# Designing a minibinder for an Actinomycetes GNAT family acetyltransferase

Target sequence: MRTFGEYELDDDRARLDLDVVWKFLSTEAYWGRWRTREQVEAAIDGSWRVVGAYRGSGQVGFARAFSDGVSSAYLADVFVVDSARGSGLGKEIVREMIDNGPGAQFRWMLHTADAHGLYRQFGFAEHTRGHYLEREGPNSANFVANAGR

Starting binder: SDDDEDSATVEFEMKRKDKKGELREVKLRVKFNKKYLFQDLMNLAEMLDEYFSPEELHQLMNEMYFILKAGKKSGKSLREIAEGIAAVVAAS

Computed backbone of the complex, before any changes:
Amino acid sequence: MRTFGEYELDDDRARLDLDVVWKFLSTEAYWGRWRTREQVEAAIDGSWRVVGAYRGSGQVGFARAFSDGVSSAYLADVFVVDSARGSGLGKEIVREMIDNGPGAQFRWMLHTADAHGLYRQFGFAEHTRGHYLEREGPNSANFVANAGR
Amino acid sequence: SDDDEDSATVEFEMKRKDKKGELREVKLRVKFNKKYLFQDLMNLAEMLDEYFSPEELHQLMNEMYFILKAGKKSGKSLREIAEGIAAVVAAS
């Protein structure tokens, strides 16, 4: 758990408010309309790590990640609710997931339609069509050689 | 035979519109290595960015990761996992 102004950042899954997460992902997120509530809950449950952002007892932000736990991770479903925007909280959620967690030395990947400026601050760079962003880890050269084509 | 016990090569098929708006079949050959399975999935995600929207990729990543995790937990072979991933992409 880490404090940022009036907010707390916490990776404890038991603290998540699944109603808040479901509401945002099903109504506000352009990438989330395809899922049912059961699919969202299963995706959260299956995640390698989650980060929630809280103002008192109320959840106001979220992120989750996929990972092998050893070298690589994928960042998914990052959001901040409207009432908490403009405070830098989204940047701190990403920092807590990537730089301030067990995956700090991993290769990180994500897809985004419109948040490139945020992720460039964490060392992500565009690769192909501009939606795929990657941050290299210390040993990612051997990973590329083993990808197969 | 040709398959290494630690690797499997699988064809991925998808239909994408060309510049004239006509659906064309796209095929990718992807080698999965048992030791680097998640990294190979991530490299596949990079390749798929050329063919899918960010919304589609979010859905595909979630489904492909689930297949990988469930397959490893249930003891499926590398080929079975890779073919399951290929089937999700083909259905998209």

All structures and binding outcomes here are predictions from modeled interfaces, not measurements.

## Step 1

Q: Binder E50 touches target R129, binder Q59 meets target W34, and binder M61 lies against target F66 and Y74. Is E50P/Q59F/M61F a predicted upgrade on the parent, the best design so far?

A: No, a downgrade, so the parent stays. P50 keeps a backbone hydrogen bond to target R129, F59 moves to target R33, and F61 keeps the same aromatic partners. Binder D49 loses contacts with target H111 and R129, so the new rings may disturb the surrounding fit.

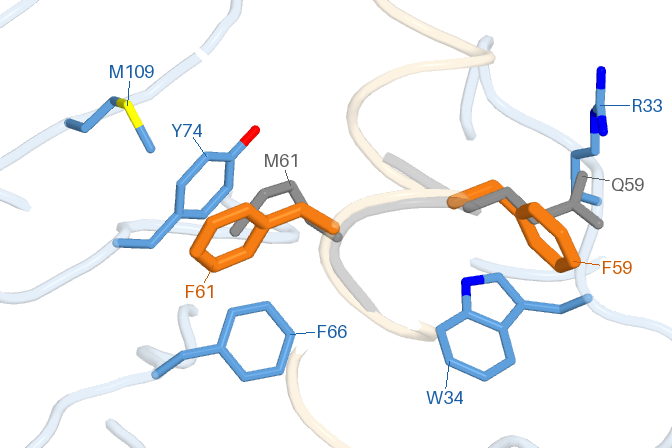
Binder M61F and Q59F near target R33, W34, F66 and Y74, with old side chains gray, new ones orange and target residues blue. In every panel, a dashed line is a polar contact in that particular model; some don't hold up in repeat predictions, and the text doesn't count them.

## Step 2

Q: Binder L57 touches target H111, while binder N62 hydrogen-bonds to target R64 and touches target F66. Which is predicted to bind more tightly, L57A/N62S or the parent?

A: The variant, which becomes the parent. A57 still reaches H111 and S62 keeps the R64 bond. The binder shifts, bringing its H58 to target Y74 and D77. Smaller side chains may let the second helix settle better.

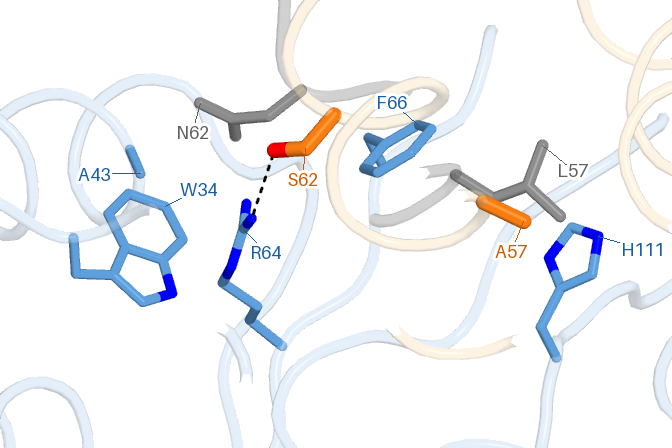
Binder N62S and L57A near target R64, F66 and H111.

## Step 3

Q: Binder P54 sits against target H111, T112, A113 and H131. Binder H58 contacts target W31, Y74, A76 and D77, while binder E63 has no stable partner. Does P54A/H58N/E63D strengthen, weaken or preserve predicted binding?

A: It strengthens it, by this estimate, and is carried forward. The binder shifts again, with A54 keeping proline's partners and D63 staying free. N58 hydrogen-bonds to target Y74 and the H111 backbone. Its compact amide plausibly suits these polar groups, though no mutation is tested alone.

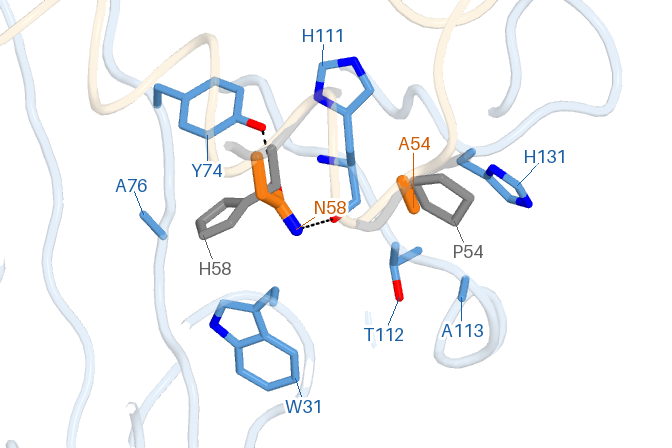
Binder H58N and P54A near target Y74, H111, T112, A113 and H131.

## Step 4

Q: Binder Y36 grazes target F143. Binder E46 hydrogen-bonds to target H127 and touches target Y132. Claim: Y36T/E46K is a better predicted binder than the parent. Agree or disagree?

A: Disagree; it is about equal, and the parent stays. T36 has no lasting contact, and K46 lies against H127 and Y132 without the hydrogen bond. Negative charge seems dispensable at binder position 46.

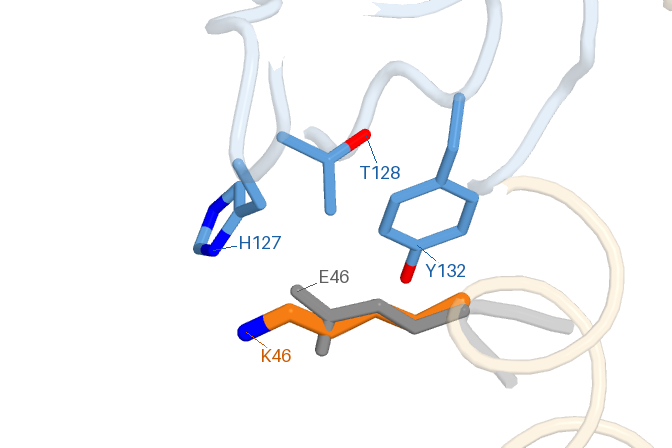
Binder E46K near target H127, T128 and Y132.

## Step 5

Q: Binder Y36 brushes target F143, and binder E55 rests on target Y30 and W31. What does Y36K/E55D do to predicted binding?

A: Nothing notable; it holds steady, and the parent is kept. Neither new residue maintains a target contact, suggesting that the old contacts contribute little.

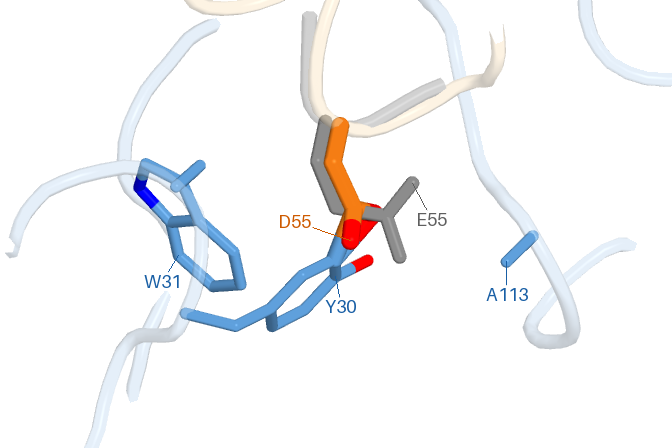
Binder E55D near target Y30, W31 and A113.

## Step 6

Q: Binder Q39 hydrogen-bonds to target S71 and touches target F143, while binder L44 has no regular partner. Is predicted binding lost with Q39E/L44Y?

A: No, it is preserved, and the parent stays. E39 keeps F143 but lacks the S71 bond and sits near target D68, another negative charge. Y44 finds no partner. The contacts do not explain why these changes cost nothing.

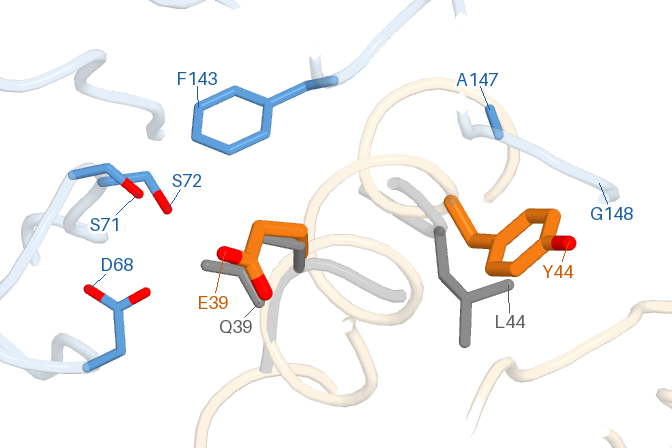
Binder Q39E and L44Y near target D68, S71, S72 and F143.

## Step 7

Q: Binder Q39 contacts target S71 and F143, and binder F66 only skims target A42. Is Q39E/F66M a predicted upgrade?

A: Yes, an upgrade, and the new parent. Binder M66 nestles against target A42 and G46. E39, still near target D68, now hydrogen-bonds to target S71 and S72 and forms a salt bridge with target R107. Since Q39E brings no gain alongside L44Y, flexible methionine may be the difference, either directly or by helping E39 reach its partners.

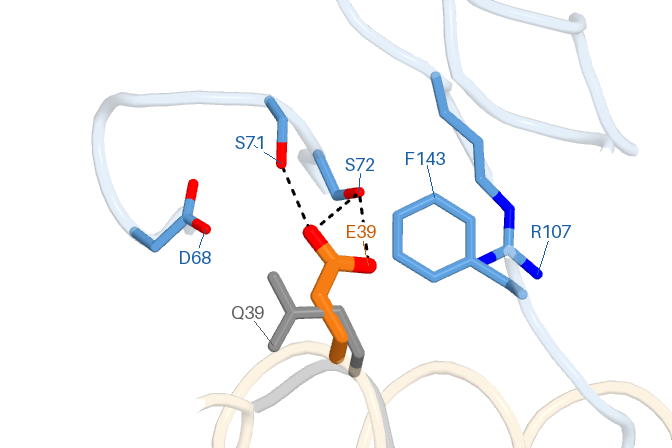
Binder Q39E near target D68, S71, S72, R107 and F143.

## Step 8

Q: Binder D49 hydrogen-bonds to the backbone of target H131 and Y132. Binder Q59 touches target W34 and bonds to target R35, and binder K69 bonds to the target G46 backbone. Which is predicted to bind more tightly, D49L/Q59W/K69Q or the parent?

A: The parent does, and it stays. The binder shifts: L49 touches target H111, W59 spreads over target Y30, R35, V40 and A43, and Q69 disengages. Leucine's side chain cannot accept backbone hydrogen bonds, and the added nonpolar contact probably fails to repay the lost polar ones.

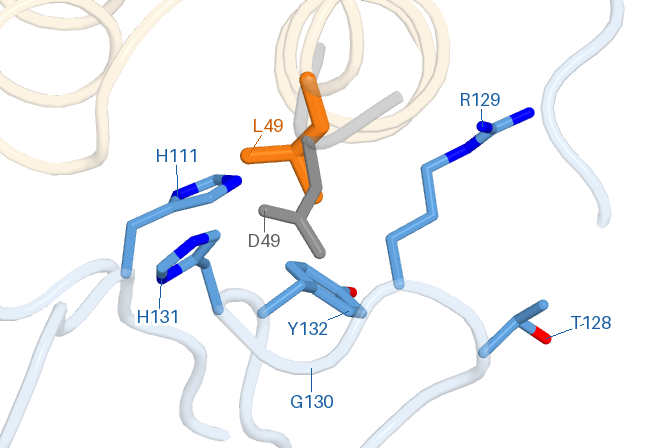
Binder D49L near target H111, H131 and Y132.

## Step 9

Q: Binder K19, in a loop, has no stable partner, while binder E46 lies against target H127, T128 and Y132. What is your best estimate: does K19R/E46G strengthen, weaken or preserve binding?

A: It preserves it, by this estimate, so the parent stays. R19 hydrogen-bonds to target H131, while G46 only grazes the target. Either a gain offsets a loss or neither position matters much.

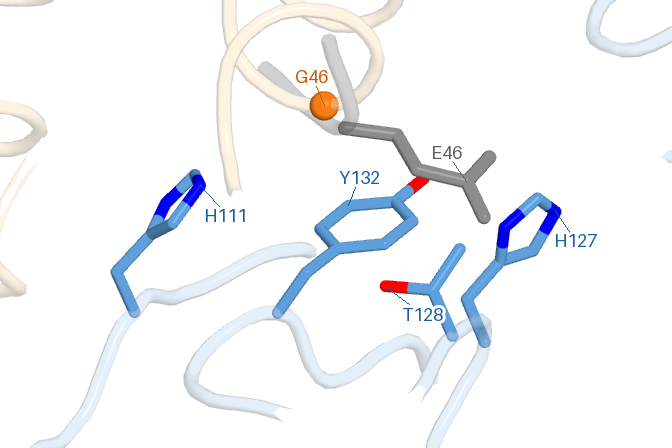
Binder E46G near target H111, H127, T128 and Y132.

## Step 10

Q: Neither binder K19 nor binder K73 keeps a target contact. Claim: K19R/K73R is predicted to outbind the parent. Agree or disagree?

A: Disagree; the two are about level, and the parent remains. R19 again bonds to target H131, and R73 stays free. The binder shifts, and its M42 leaves target F66 and Y74. An extra hydrogen bond need not improve the whole interface.

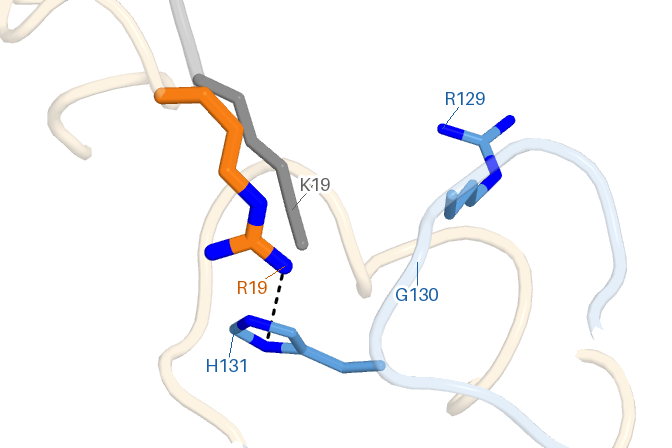
Binder K19R near target R129, G130 and H131.

## Step 11

Q: Binder N43 hydrogen-bonds to target R107 and touches target F143. Binder E46 meets target H127, T128 and Y132, and binder K19 is free. What does K19R/N43D/E46G do to predicted binding?

A: Nothing notable, so the parent is kept. The binder shifts, D43 forms a salt bridge with R107, and R19 and G46 make only glancing contacts. Step 9 gives the same outcome without N43D, so either a small amide or an acid seems to suit this arginine.

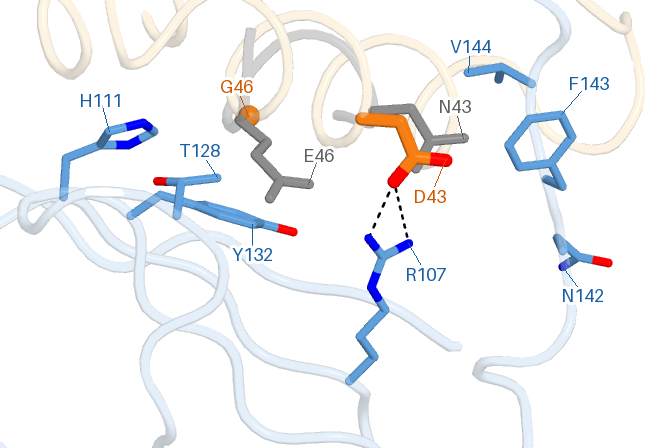
Binder N43D and E46G near target R107, H111, Y132 and F143.

## Step 12

Q: Binder L28, on a strand, has no lasting target contact, and binder M61 rests against target F66 and Y74. Is predicted binding lost with L28H/M61V?

A: No, it is preserved, and the parent stays. H28 remains free, and V61 reaches both target rings. A smaller hydrophobic side chain apparently covers this patch adequately.

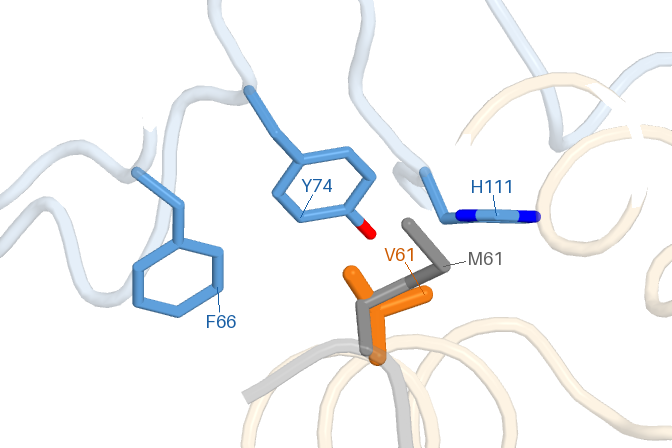
Binder M61V near target F66, Y74 and H111.

## Step 13

Q: Binder A45 makes a backbone hydrogen bond with target H111 and touches target Y132. Binder E46 meets target H127, T128 and Y132, and binder E55 now just brushes target A113. Is A45E/E46D/E55D a predicted upgrade?

A: No, a downgrade, and it is dropped. The binder shifts, E45 touches H111 without the backbone bond, and D46 and D55 make only faint contacts. Earlier steps tolerate E55D and other changes at position 46, so crowding from A45E is the likeliest cause.

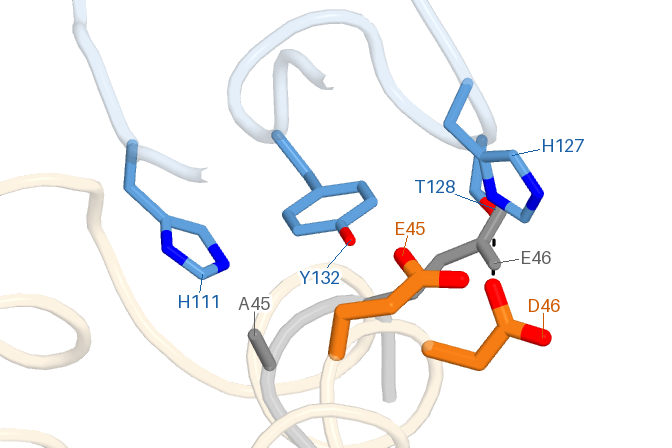
Binder E46D and A45E near target H111, H127, T128 and Y132.

## Step 14

Q: Binder N43 contacts target R107 and F143, and binder A45 sits against target H111 and Y132. Which is predicted to bind more tightly, N43W/A45R or the parent?

A: The parent, by a large margin, so it stays. W43 gives up R107 for target H131 and A147. R45 hydrogen-bonds to H111, but the binder shifts and its E39 loses the bond to target S71. Together, these bulky residues probably push the first helix out of place.

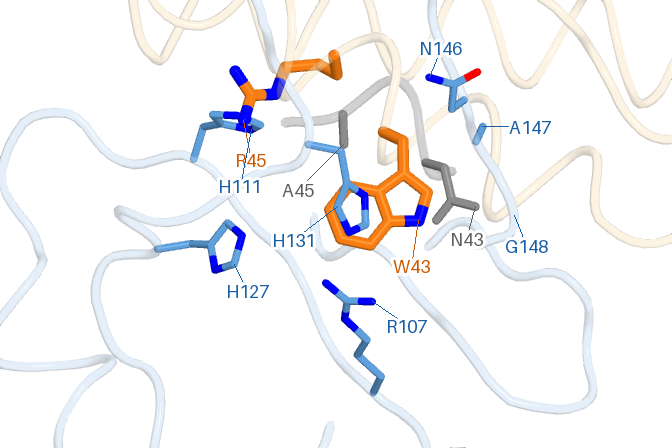
Binder N43W and A45R near target R107, H111, H131 and A147.

## Step 15

Q: Binder M42 lies against target F66, Y74 and M109, and binder E56 touches target Y30. Would you estimate that M42I/E56D strengthens, weakens or preserves binding?

A: It weakens it, by this estimate, and the parent is kept. I42 retains only M109, D56 loses Y30, and the binder shifts, pulling its A45 from target H111 and Y132. Branched isoleucine may fit less well than flexible methionine, though the shorter D56 could share the blame.

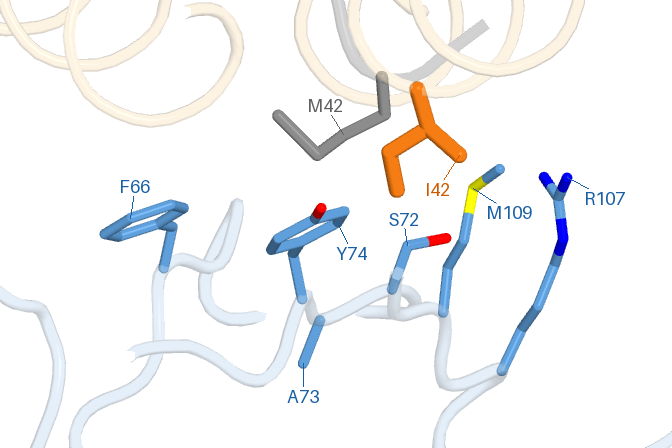
Binder M42I near target F66, Y74 and M109.

## Step 16

Q: Binder E46 touches target H127, T128 and Y132, and binder K69 hydrogen-bonds to the target G46 backbone. Claim: E46K/K69L is a better predicted binder than the parent. Agree or disagree?

A: Disagree; it is about equal, so the parent stays. K46 keeps H127 and Y132, and L69 rests against target G46. Nonpolar contact seems able to stand in for the lysine's hydrogen bond.

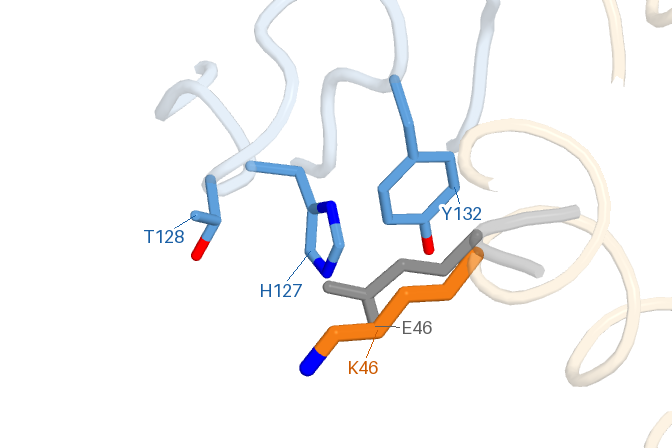
Binder E46K near target H127, T128 and Y132.

## The final design

The best design comes from step 7 and carries Q39E/P54A/L57A/H58N/N62S/E63D/F66M. It is predicted to bind far better than the start, with a confidently modeled interface.

Final binder: SDDDEDSATVEFEMKRKDKKGELREVKLRVKFNKKYLFEDLMNLAEMLDEYFSAEEANQLMSDMYMILKAGKKSGKSLREIAEGIAAVVAAS

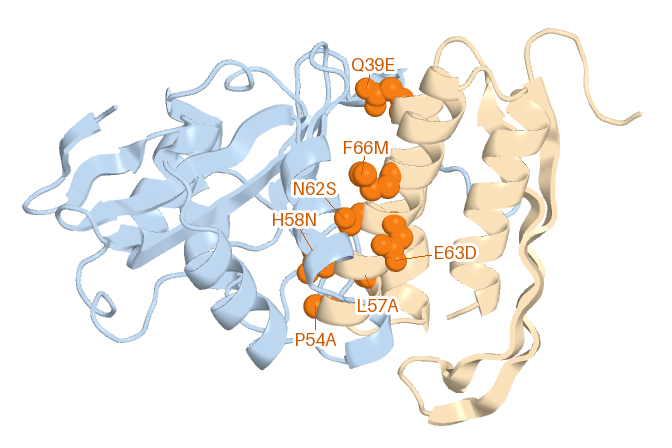
The whole final complex, with the target pale blue, the binder pale orange and side chains that differ from the start as orange spheres.

## What this target wants

The predictions favor hydrophobic binder residues over the target's strands: F38 and Y65 against target F66, flexible M42 against target F66, Y74 and M109, and methionine or valine at 61 against target F66 and Y74. Binder M66 suits the small target residues A42 and G46.

They also favor well-placed polar groups. Binder E39 and either N43 or D43 engage target R107, and binder D49 holds the backbone of target H131 and Y132. On the second helix, binder N58 bonds to target Y74 and H111, Q59 to target R35, and S62 to target R64. Near target H111, alanine is favored at binder positions 45, 54 and 57.

Binder positions 19, 36, 46, 55 and 69 appear tolerant. The predictions argue against long side chains at binder position 45, tryptophan at 43, aromatics at 59, leucine at 49 and isoleucine at 42. Each appears only alongside other mutations, so these warnings remain inferences.